An aspartate near the end of the target chain sat at the heart of this site, with the starting nanobody hydrogen bonding to both its side chain and its backbone. The target was a T2SS substrate NttA domain-containing protein from Gammaproteobacteria. All structures and effects on binding described here came from computational prediction, and none was measured.

Target sequence: MKIFIRAMPLLTVMMFPYSLHAAEVSKSDWISAMTTVLPTAFCNSSQYFRQCFNVTAQECEETAASAARVCLNKNKDQIPEVLHQPQDGTHWGTVVGACAGEAYELALVKKRISNSKCDDPANWQ

Starting nanobody: EVQLVESGGGVVQPGGSLRLSCVASRITSPSRIMAWYRQTPGNQRDWLATIYPDGDTSYADSVKGRFTVSRDNAKNTVYLQMNSLRPEDTALYYCRDGFTNYWGQGTLVTVSS

The predicted pose of the binder on its target:
């Protein structure tokens, strides 16, 4: 399952197609791009974070944006000053995306929808 | 990157118990979605149980009441306690990180007399 409709690995790859035309991306540019792309990708209508929580699109995007800010700040000192694509974008997108996904889950625990589709992670990756 | 190693499989009689372990390496976050699956030859992997970051759990109907998933975040380890085992529980058991598309190698459970 390669490009699949997975929230995190797909997000990192999809987030950096434009950056793949540049072999190098500055940390500040990468962080700026992630603050915009992460909420959009999390909250696409087909995504786990949209489908498996009782949220509107706006609630999803606001929560994902908050999670993204927290997780980018948490990792800011560890992200290299220059990212070499696609390897660095894939790696740090996975790290930040996993952090953001966990934060999103915890923030919205009372709105999580439990059913056989949502509770089986293989359905979403 | 994440590497997952399942262990604890073996041969057990019907009605017996086993505890499987799934050790995750290189995880920087202790609280991830983790799930257990099993697979018999010629069939798709069947979802069994999920544990969420808040510690909440969910189970497939076929194992509810007999299997329990738990986590020790200090050890980056997830467990599957399997009780009241039946011959139809014979399978290769896998864990999976809910965030990435990585599977472990699996651990074999054989329930037979």
């Amino acid at each position: 399952m390669k490009i699949f409709i997975r929230a995190m690995p797909l997000l990192t790859v999809m987030m950096f197609p434009y950056s793949l035309h540049a072999a190098e991306v500055s940390k500040s540019d990468w962080i700026s791009a992630m603050t915009t792309v992460l909420p959009t990708a999390f909250c696409n209508s087909s995504q786990y974070f949209r489908q498996c929580f009782n949220v509107t699109a706006q609630e999803c995007e606001e929560t994902a944006a908050s999670a993204a800010r927290v997780c980018l700040n948490k990792n800011k000192d560890q992200i290299p000053e220059v990212l070499h694509q696609p390897q660095d974008g894939t790696h740090w997108g996975t790290v930040v995306g996993a952090c953001a996904g966990e934060a999103y889950e915890l923030a919205l625990v009372k709105k999580r929808i439990s059913n056989s589709k949502c509770d089986d992670p293989a359905n979403w990756q | 990157e994440v590497q997952l190693v399942e262990s604890g499989g073996g041969v057990v009689q019907p009605g017996g118990s086993l505890r499987l372990s799934c050790v995750a390496s290189r995880i920087t976050s202790p609280s991830r979605i983790m799930a257990w699956y099993r697979q018999t030859p010629g069939n798709q992997r069947d979802w069994l149980a999920t544990i969420y970051p808040d510690g909440d759990t969910s189970y497939a109907d076929s194992v509810k009441g007999r299997f329990t998933v738990s986590r020790d975040n200090a050890k980056n380890t997830v467990y599957l306690q399997m009780n009241s085992l039946r011959p139809e529980d014979t399978a290769l058991y896998y864990c999976r990180d809910g965030f990435t598309n990585y599977w472990g190698q699996g651990t074999l459970v054989t329930v037979s007399s």

Residues are numbered sequentially along each chain, not by an antibody scheme. That aspartate, the target's Asp119, met the binder's framework Trp47 and its CDR2 residues Thr50, Tyr52 and Ser58. Nearby, the target's Arg112 formed salt bridges with CDR2, while a helix bearing its Glu102 and Glu105 faced CDR1.

Each mutant was built on the current lead, initially the starting nanobody. Its mutations were kept only if predicted binding improved.

## Mutant 1: all three CDRs

With p.Ser31Arg, p.Asp56Trp, p.Ser58Asn and p.Gly98Arg in place, the binder was predicted to underperform the current lead by a wide margin. No reliable binding arrangement emerged. Tryptophan could not reproduce the salt bridge from Asp56 to the target's Arg112, and Ser58 had hydrogen bonded to the target's Asp119, but any of the four changes could have been responsible.

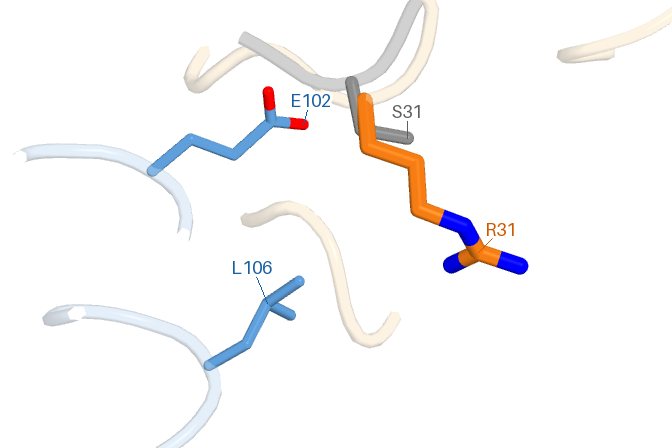
Close-up of p.Ser31Arg near the target's Glu102 and Leu106, with the old side chain gray, the new one orange and target residues blue. In every panel, a dashed line is a polar contact in that particular model; the text follows the consensus of the predictions, so the two can differ.

## Mutant 2: positions 52 and 98

Together, p.Tyr52Leu and p.Gly98Lys seemed to diminish predicted affinity sharply. In CDR2, leucine still rested against the target's Arg112 but lacked the hydroxyl needed to hydrogen bond with its Asp119. In CDR3, Lys98 only grazed the target's Tyr48, Pro121 and Trp124, so it probably offered little in return.

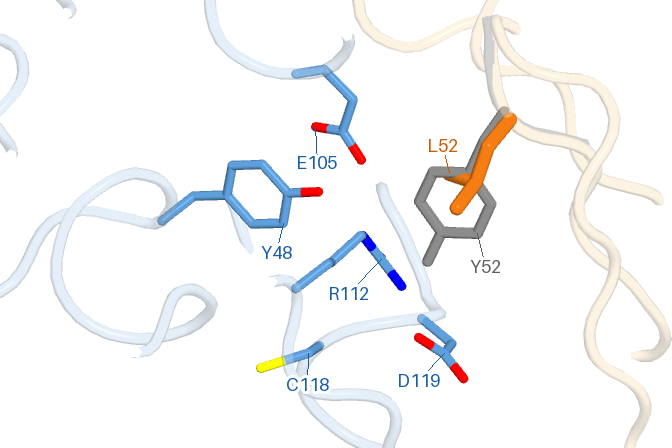
Close-up of p.Tyr52Leu with the target's Tyr48, Arg112 and Asp119.

## Mutant 3: CDR1 and position 52

Carrying p.Ser29Glu, p.Ser31Trp, p.Arg32Leu and p.Tyr52Ile, the binder was severely impaired in predicted binding relative to the current lead. It could not be placed on the target with confidence. Glutamate replaced a serine that had hydrogen bonded to the target's Glu102, inviting charge repulsion, and isoleucine could not hydrogen bond to the target's Asp119. Either might have contributed.

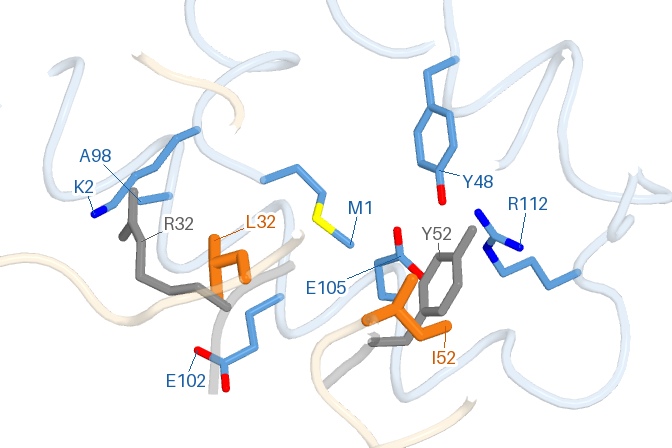
Close-up of p.Tyr52Ile and p.Arg32Leu with the target's Tyr48, Glu102, Glu105 and Arg112.

## Mutant 4: positions 32 and 101

The p.Arg32Ile and p.Asn101Asp variant's predicted affinity for the target decreased. Ile32 settled against the target's Glu102, but its CDR1 neighbours Ser29 and Ser31 lost that residue, and Ile33 left the target's Glu105. In CDR3, Asp101 merely brushed the target's Gln125, as asparagine had.

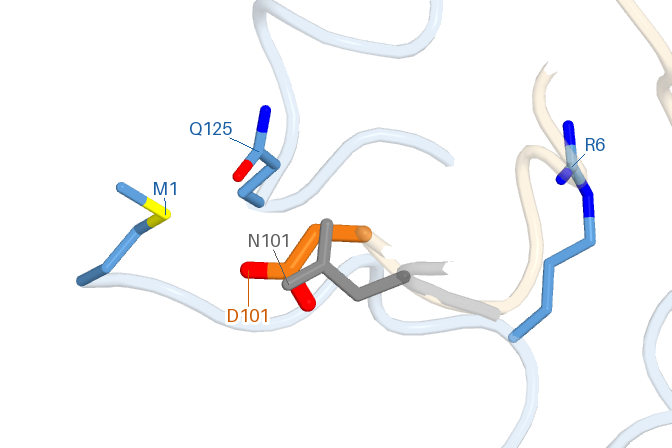
Close-up of p.Asn101Asp with the target's Arg6 and Gln125.

## Mutant 5: threonines and a tryptophan

Once p.Ser31Thr, p.Tyr52Trp, p.Asp54Thr and p.Arg96Thr were introduced, the binder was predicted to be neither appreciably tighter nor weaker, so the lead stayed. In a shifted pose, Trp52 lay against the target's Arg112 and Asp119 and hydrogen bonded to its Tyr48. Thr54 gave up the salt bridge to Arg112 and touched the target's Leu106 and Val109, while Thr31 and Thr96 made no lasting contact. Gains may have offset losses, and the Asp54 salt bridge appeared dispensable in this combination.

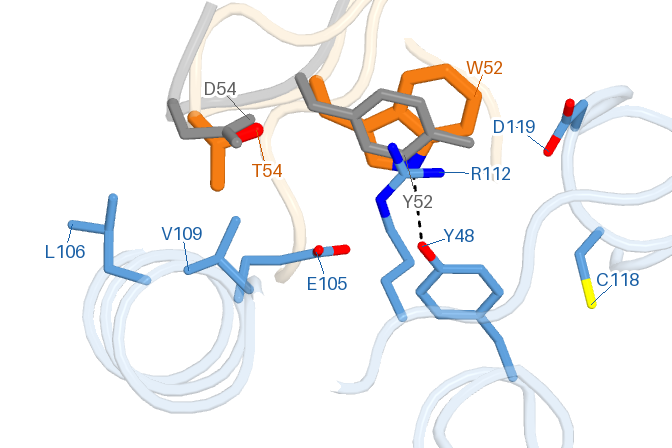
Close-up of p.Tyr52Trp and p.Asp54Thr with the target's Tyr48, Val109, Arg112 and Asp119.

## Mutant 6: positions 29, 32, 54 and 98

Given p.Ser29Tyr, p.Arg32Lys, p.Asp54Trp and p.Gly98Ala, the variant was expected to fall far short of the current lead in binding the target. The modelled complex was too uncertain to interpret. Large rings had replaced small polar residues beside the target's Glu102 and Arg112, so crowding was one possible cause.

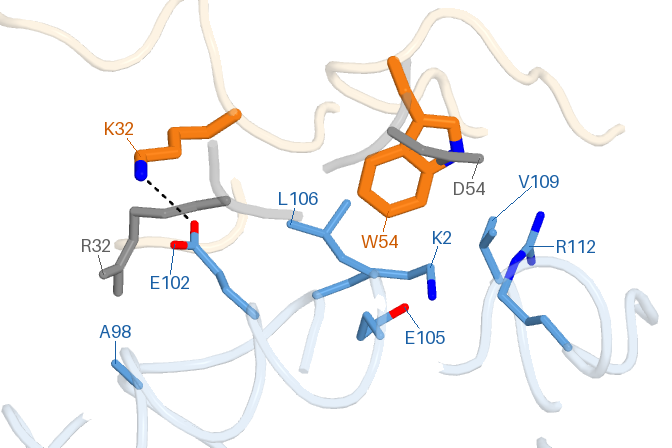
Close-up of p.Asp54Trp and p.Arg32Lys with the target's Glu102, Val109 and Arg112.

## Mutant 7: positions 33, 58, 96 and 99

With p.Ile33Leu, p.Ser58Arg, p.Arg96Ile and p.Phe99Lys in place, the binder was predicted to underperform the current lead. Arg58 gained a salt bridge to the target's Asp119, but the pose moved and Tyr52 lost its hydrogen bond there. Leu33 now met the target's Pro121 instead of its Glu105. In CDR3, Ile96 and Lys99 hardly reached the target, whereas Arg96 and Phe99 had rested on its Ala122 and Ala98. The new ion pair apparently did not compensate.

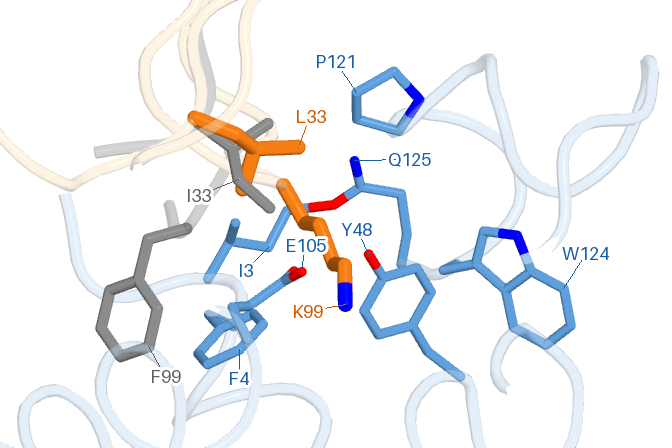
Close-up of p.Phe99Lys and p.Ile33Leu with the target's Tyr48, Glu105 and Pro121, the old binder laid onto the new pose.

## Mutant 8: two glycines

The pair p.Arg32Gly and p.Asn101Gly seemed to enhance predicted affinity, and this mutant became the current lead. The contacts did not explain the gain. Both positions were marginal to the interface before and after, and Ser29 and Ser31 even lost their hold on the target's Glu102. Glycine may have let CDR1 or CDR3 settle more comfortably.

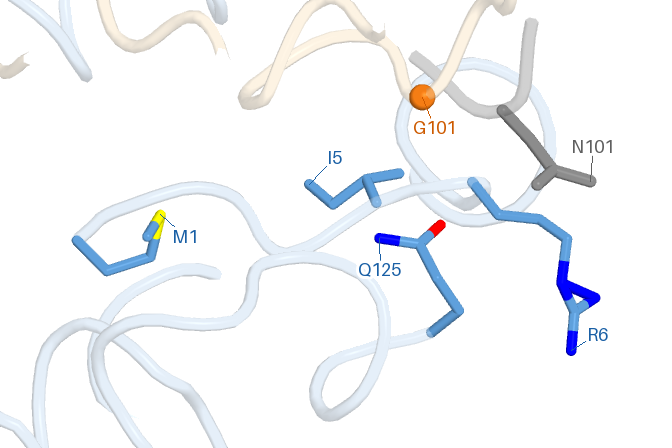
Close-up of p.Asn101Gly with the target's Arg6 and Gln125.

## Mutant 9: positions 33 and 102

Carrying p.Ile33Ser and p.Tyr102Phe, the binder was greatly impaired in predicted binding compared with the current lead, and no dependable pose was found. In this lead, Ile33 had leaned on the target's Tyr48 and Glu105, while the binder's Tyr102 had no stable partner. The loss of nonpolar surface at position 33 was therefore the likelier cause.

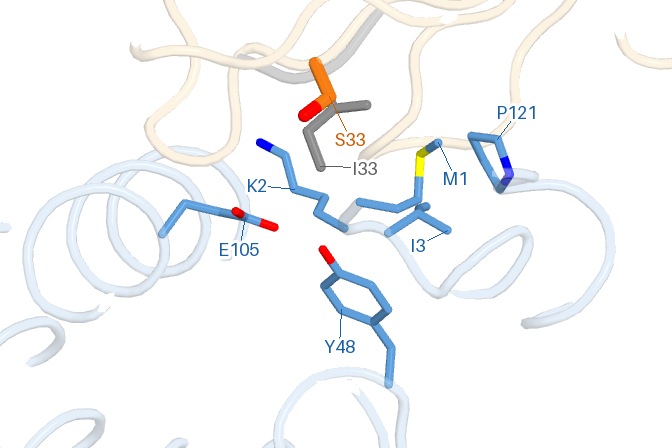
Close-up of p.Ile33Ser with the target's Tyr48, Glu105 and Pro121, the variant laid onto the earlier design's pose.

## Mutant 10: positions 28, 32, 54 and 102

For the variant with p.Thr28Trp, p.Gly32Pro, p.Asp54Thr and p.Tyr102Asn, predicted affinity for the target decreased. Trp28 reached the target's Val95 and Pro32 its Glu102, while Asn102 stayed out of the interface. Thr54 again exchanged the salt bridge to the target's Arg112 for contact with its Leu106. As the binder shifted, Tyr52 and Ser58 both lost their hydrogen bonds to the target's Asp119, which may have outweighed the added packing.

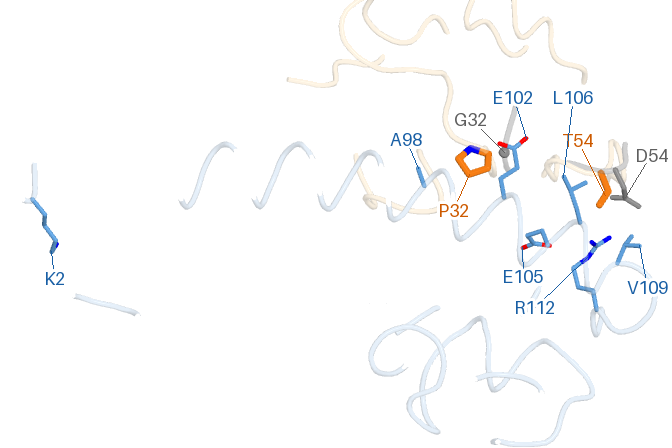
Close-up of p.Asp54Thr and p.Gly32Pro with the target's Glu102, Leu106, Val109 and Arg112.

## Mutant 11: positions 33 and 50

Once p.Ile33Lys and p.Thr50Pro were introduced, the nanobody became a much weaker binder in the prediction, with no trustworthy pose. Thr50 had hydrogen bonded to the backbone of the target's Asp119. Proline could not do this and might also have distorted the strand, while lysine put a charge where Ile33 had covered the target's Tyr48.

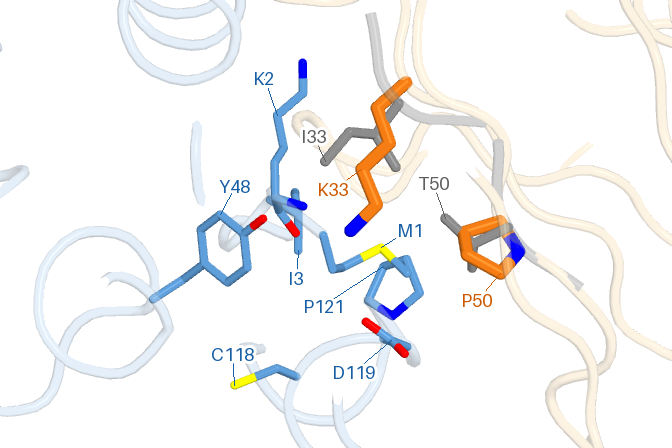
Close-up of p.Ile33Lys and p.Thr50Pro with the target's Tyr48, Asp119 and Pro121, the variant laid onto the earlier design's pose.

## Mutant 12: positions 33, 54, 96 and 98

Given p.Ile33Asn, p.Asp54Tyr, p.Arg96Glu and p.Gly98Phe, the variant was expected to bind the target far less well than the current lead. Asn33 hydrogen bonded to the target's Glu105, and Phe98 lodged against its Tyr48 and Pro121. However, Tyr54 lacked the salt bridge to the target's Arg112, and Glu96 lost the contacts with its Ala122 and Gln125. The pose changed, and framework Tyr37 stopped packing against the target's Asp120 and Ala122, possibly displaced by the bulk at position 98.

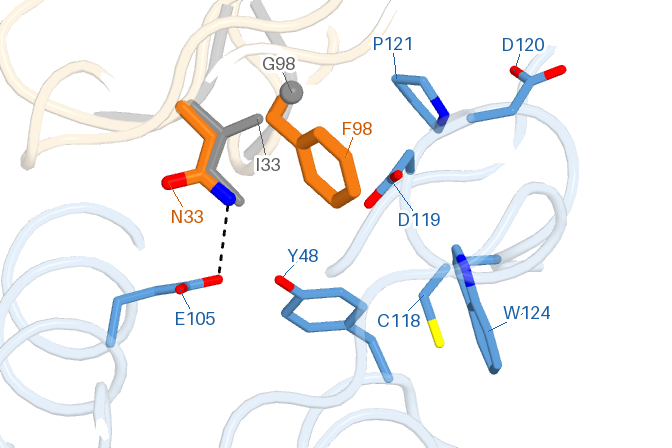
Close-up of p.Gly98Phe and p.Ile33Asn with the target's Tyr48, Glu105 and Pro121.

## Mutant 13: CDR3

With p.Gly98Ile and p.Gly101Leu in place, the binder was predicted to underperform the current lead severely. Ile98 engaged the target's Tyr48 and Trp124, and Leu101 its Pro9. Yet the binder moved, separating Ile33 from the target's Glu105 and Arg96 from its Ala122. The loop may have needed the small size or backbone freedom of one or both glycines.

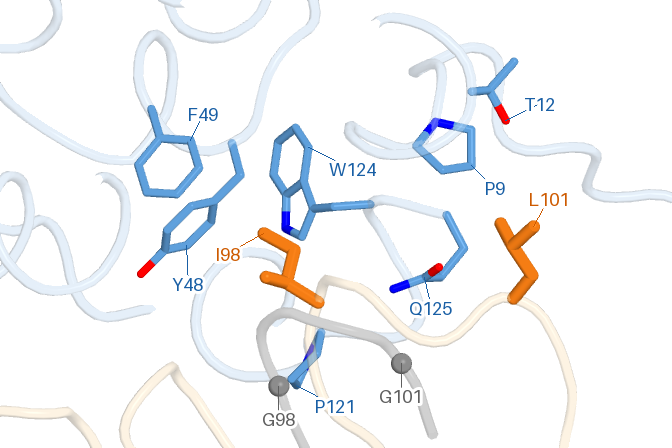
Close-up of p.Gly98Ile and p.Gly101Leu with the target's Pro9, Tyr48, Trp124 and Gln125.

## Mutant 14: positions 29, 50, 56 and 100

Combining p.Ser29Ala, p.Thr50Asp, p.Asp56Tyr and p.Thr100His seemed to diminish predicted affinity drastically, leaving the pose unresolved. Ser29 and Thr100 had made little contact, so suspicion fell on CDR2. Asp50 brought a negative charge next to the target's Asp119, and Tyr56 could not form the salt bridge with the target's Arg112.

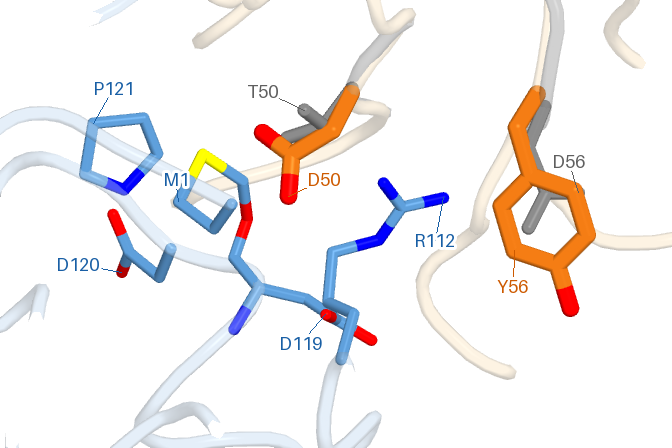
Close-up of p.Thr50Asp and p.Asp56Tyr with the target's Arg112, Asp119 and Asp120, the variant laid onto the earlier design's pose.

## Mutant 15: positions 33, 52, 53 and 99

Carrying p.Ile33Pro, p.Tyr52Arg, p.Pro53Val and p.Phe99Tyr, the binder was improved in predicted binding and became the current lead. Arg52 formed salt bridges with the target's Glu105 and Asp119 and hydrogen bonded to its Tyr48 and Cys118 backbone. Those flanking acids probably offset the nearby positive charge of the target's Arg112.

Tyr99 kept phenylalanine's contacts with the target's Phe49, Ala98 and Gly101, and added hydrogen bonds to the target's Glu105 and the backbone of its Gly101 and Glu102. Pro33 met the target's Trp124, and Val53 preserved proline's contacts with the Glu102 helix. In the adjusted pose, the Gly32 backbone hydrogen bonded to the target's Glu102, while Ser58 lost its bond to Asp119. No single mutation could be credited.

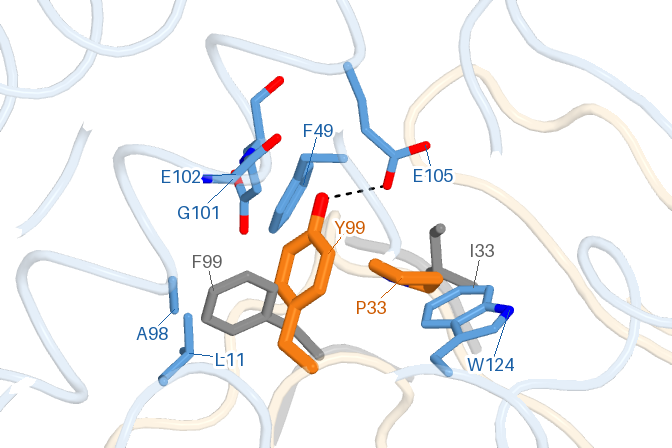
Close-up of p.Phe99Tyr and p.Ile33Pro with the target's Phe49, Gly101, Glu102, Glu105 and Trp124.

## Mutant 16: positions 29 and 99

The p.Ser29Gly and p.Tyr99Ser variant's predicted affinity for the target decreased. Ser99 still touched the target's Ala98 and hydrogen bonded to its Glu102, but no longer reached its Leu11, Phe49, Glu105 or Trp124, and the pose shifted. Since Ser29 had only skimmed the target, the missing ring was the more plausible cause.

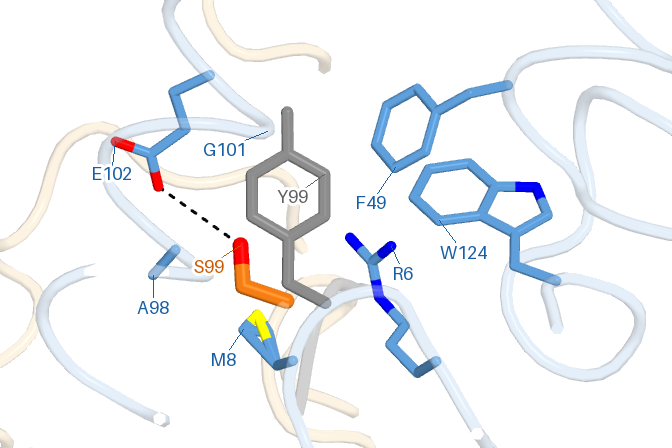
Close-up of p.Tyr99Ser with the target's Phe49, Ala98, Glu102 and Trp124.

## Mutant 17: CDR2

Once p.Thr50Arg and p.Asp54Val were introduced, the nanobody was predicted to become a far weaker binder. Arg50 lay against the target's Pro121 and Trp124 instead of bonding to its Asp119 backbone, and Val54 left the target's Arg112 for its Glu105 and Leu106. The binder shifted, gaining CDR1 contacts but losing the salt bridge from Arg52 to Glu105. Arginine may have been too long for position 50.

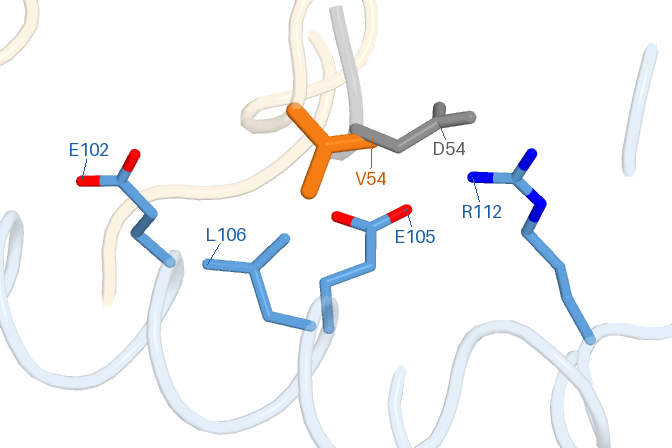
Close-up of p.Asp54Val with the target's Glu105, Leu106 and Arg112, the old binder laid onto the new pose.

## What the predictions favored

The best design was mutant 15, which combined p.Arg32Gly, p.Ile33Pro, p.Tyr52Arg, p.Pro53Val, p.Phe99Tyr and p.Asn101Gly. Its interface was modelled with confidence, and it was predicted to bind far better than the starting nanobody.

Final nanobody: EVQLVESGGGVVQPGGSLRLSCVASRITSPSGPMAWYRQTPGNQRDWLATIRVDGDTSYADSVKGRFTVSRDNAKNTVYLQMNSLRPEDTALYYCRDGYTGYWGQGTLVTVSS

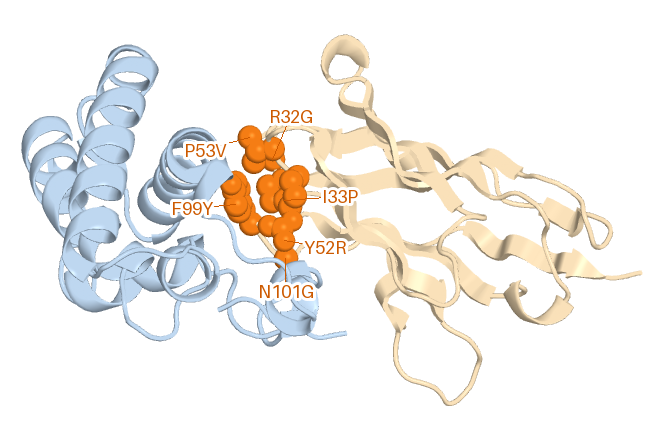
The whole final complex, with the target pale blue, the binder pale orange and side chains that differ from the start as orange spheres.

The predictions favored a binder that held the target's Asp119 to Ala122 stretch with Tyr37, Trp47 and Thr50, although the first two were never varied. At binder position 52 they favored a long hydrogen bond donor, with arginine spanning the target's Glu105 and Asp119. At 99 they favored an aromatic ring, with tyrosine adding hydrogen bonds to the helix. The best design also had compact nonpolar residues at 33 and 53, aspartates at 54 and 56 facing the target's Arg112, and glycines at 32, 98 and 101.

Changes to avoid were replacing Thr50 or Gly98, aliphatic residues at 52, polar residues at 33, large rings at 54 or 56, and removing the ring at 99. Because mutations always came in groups, these preferences remained inferences. New contacts often accompanied weaker predicted binding when established ones were lost.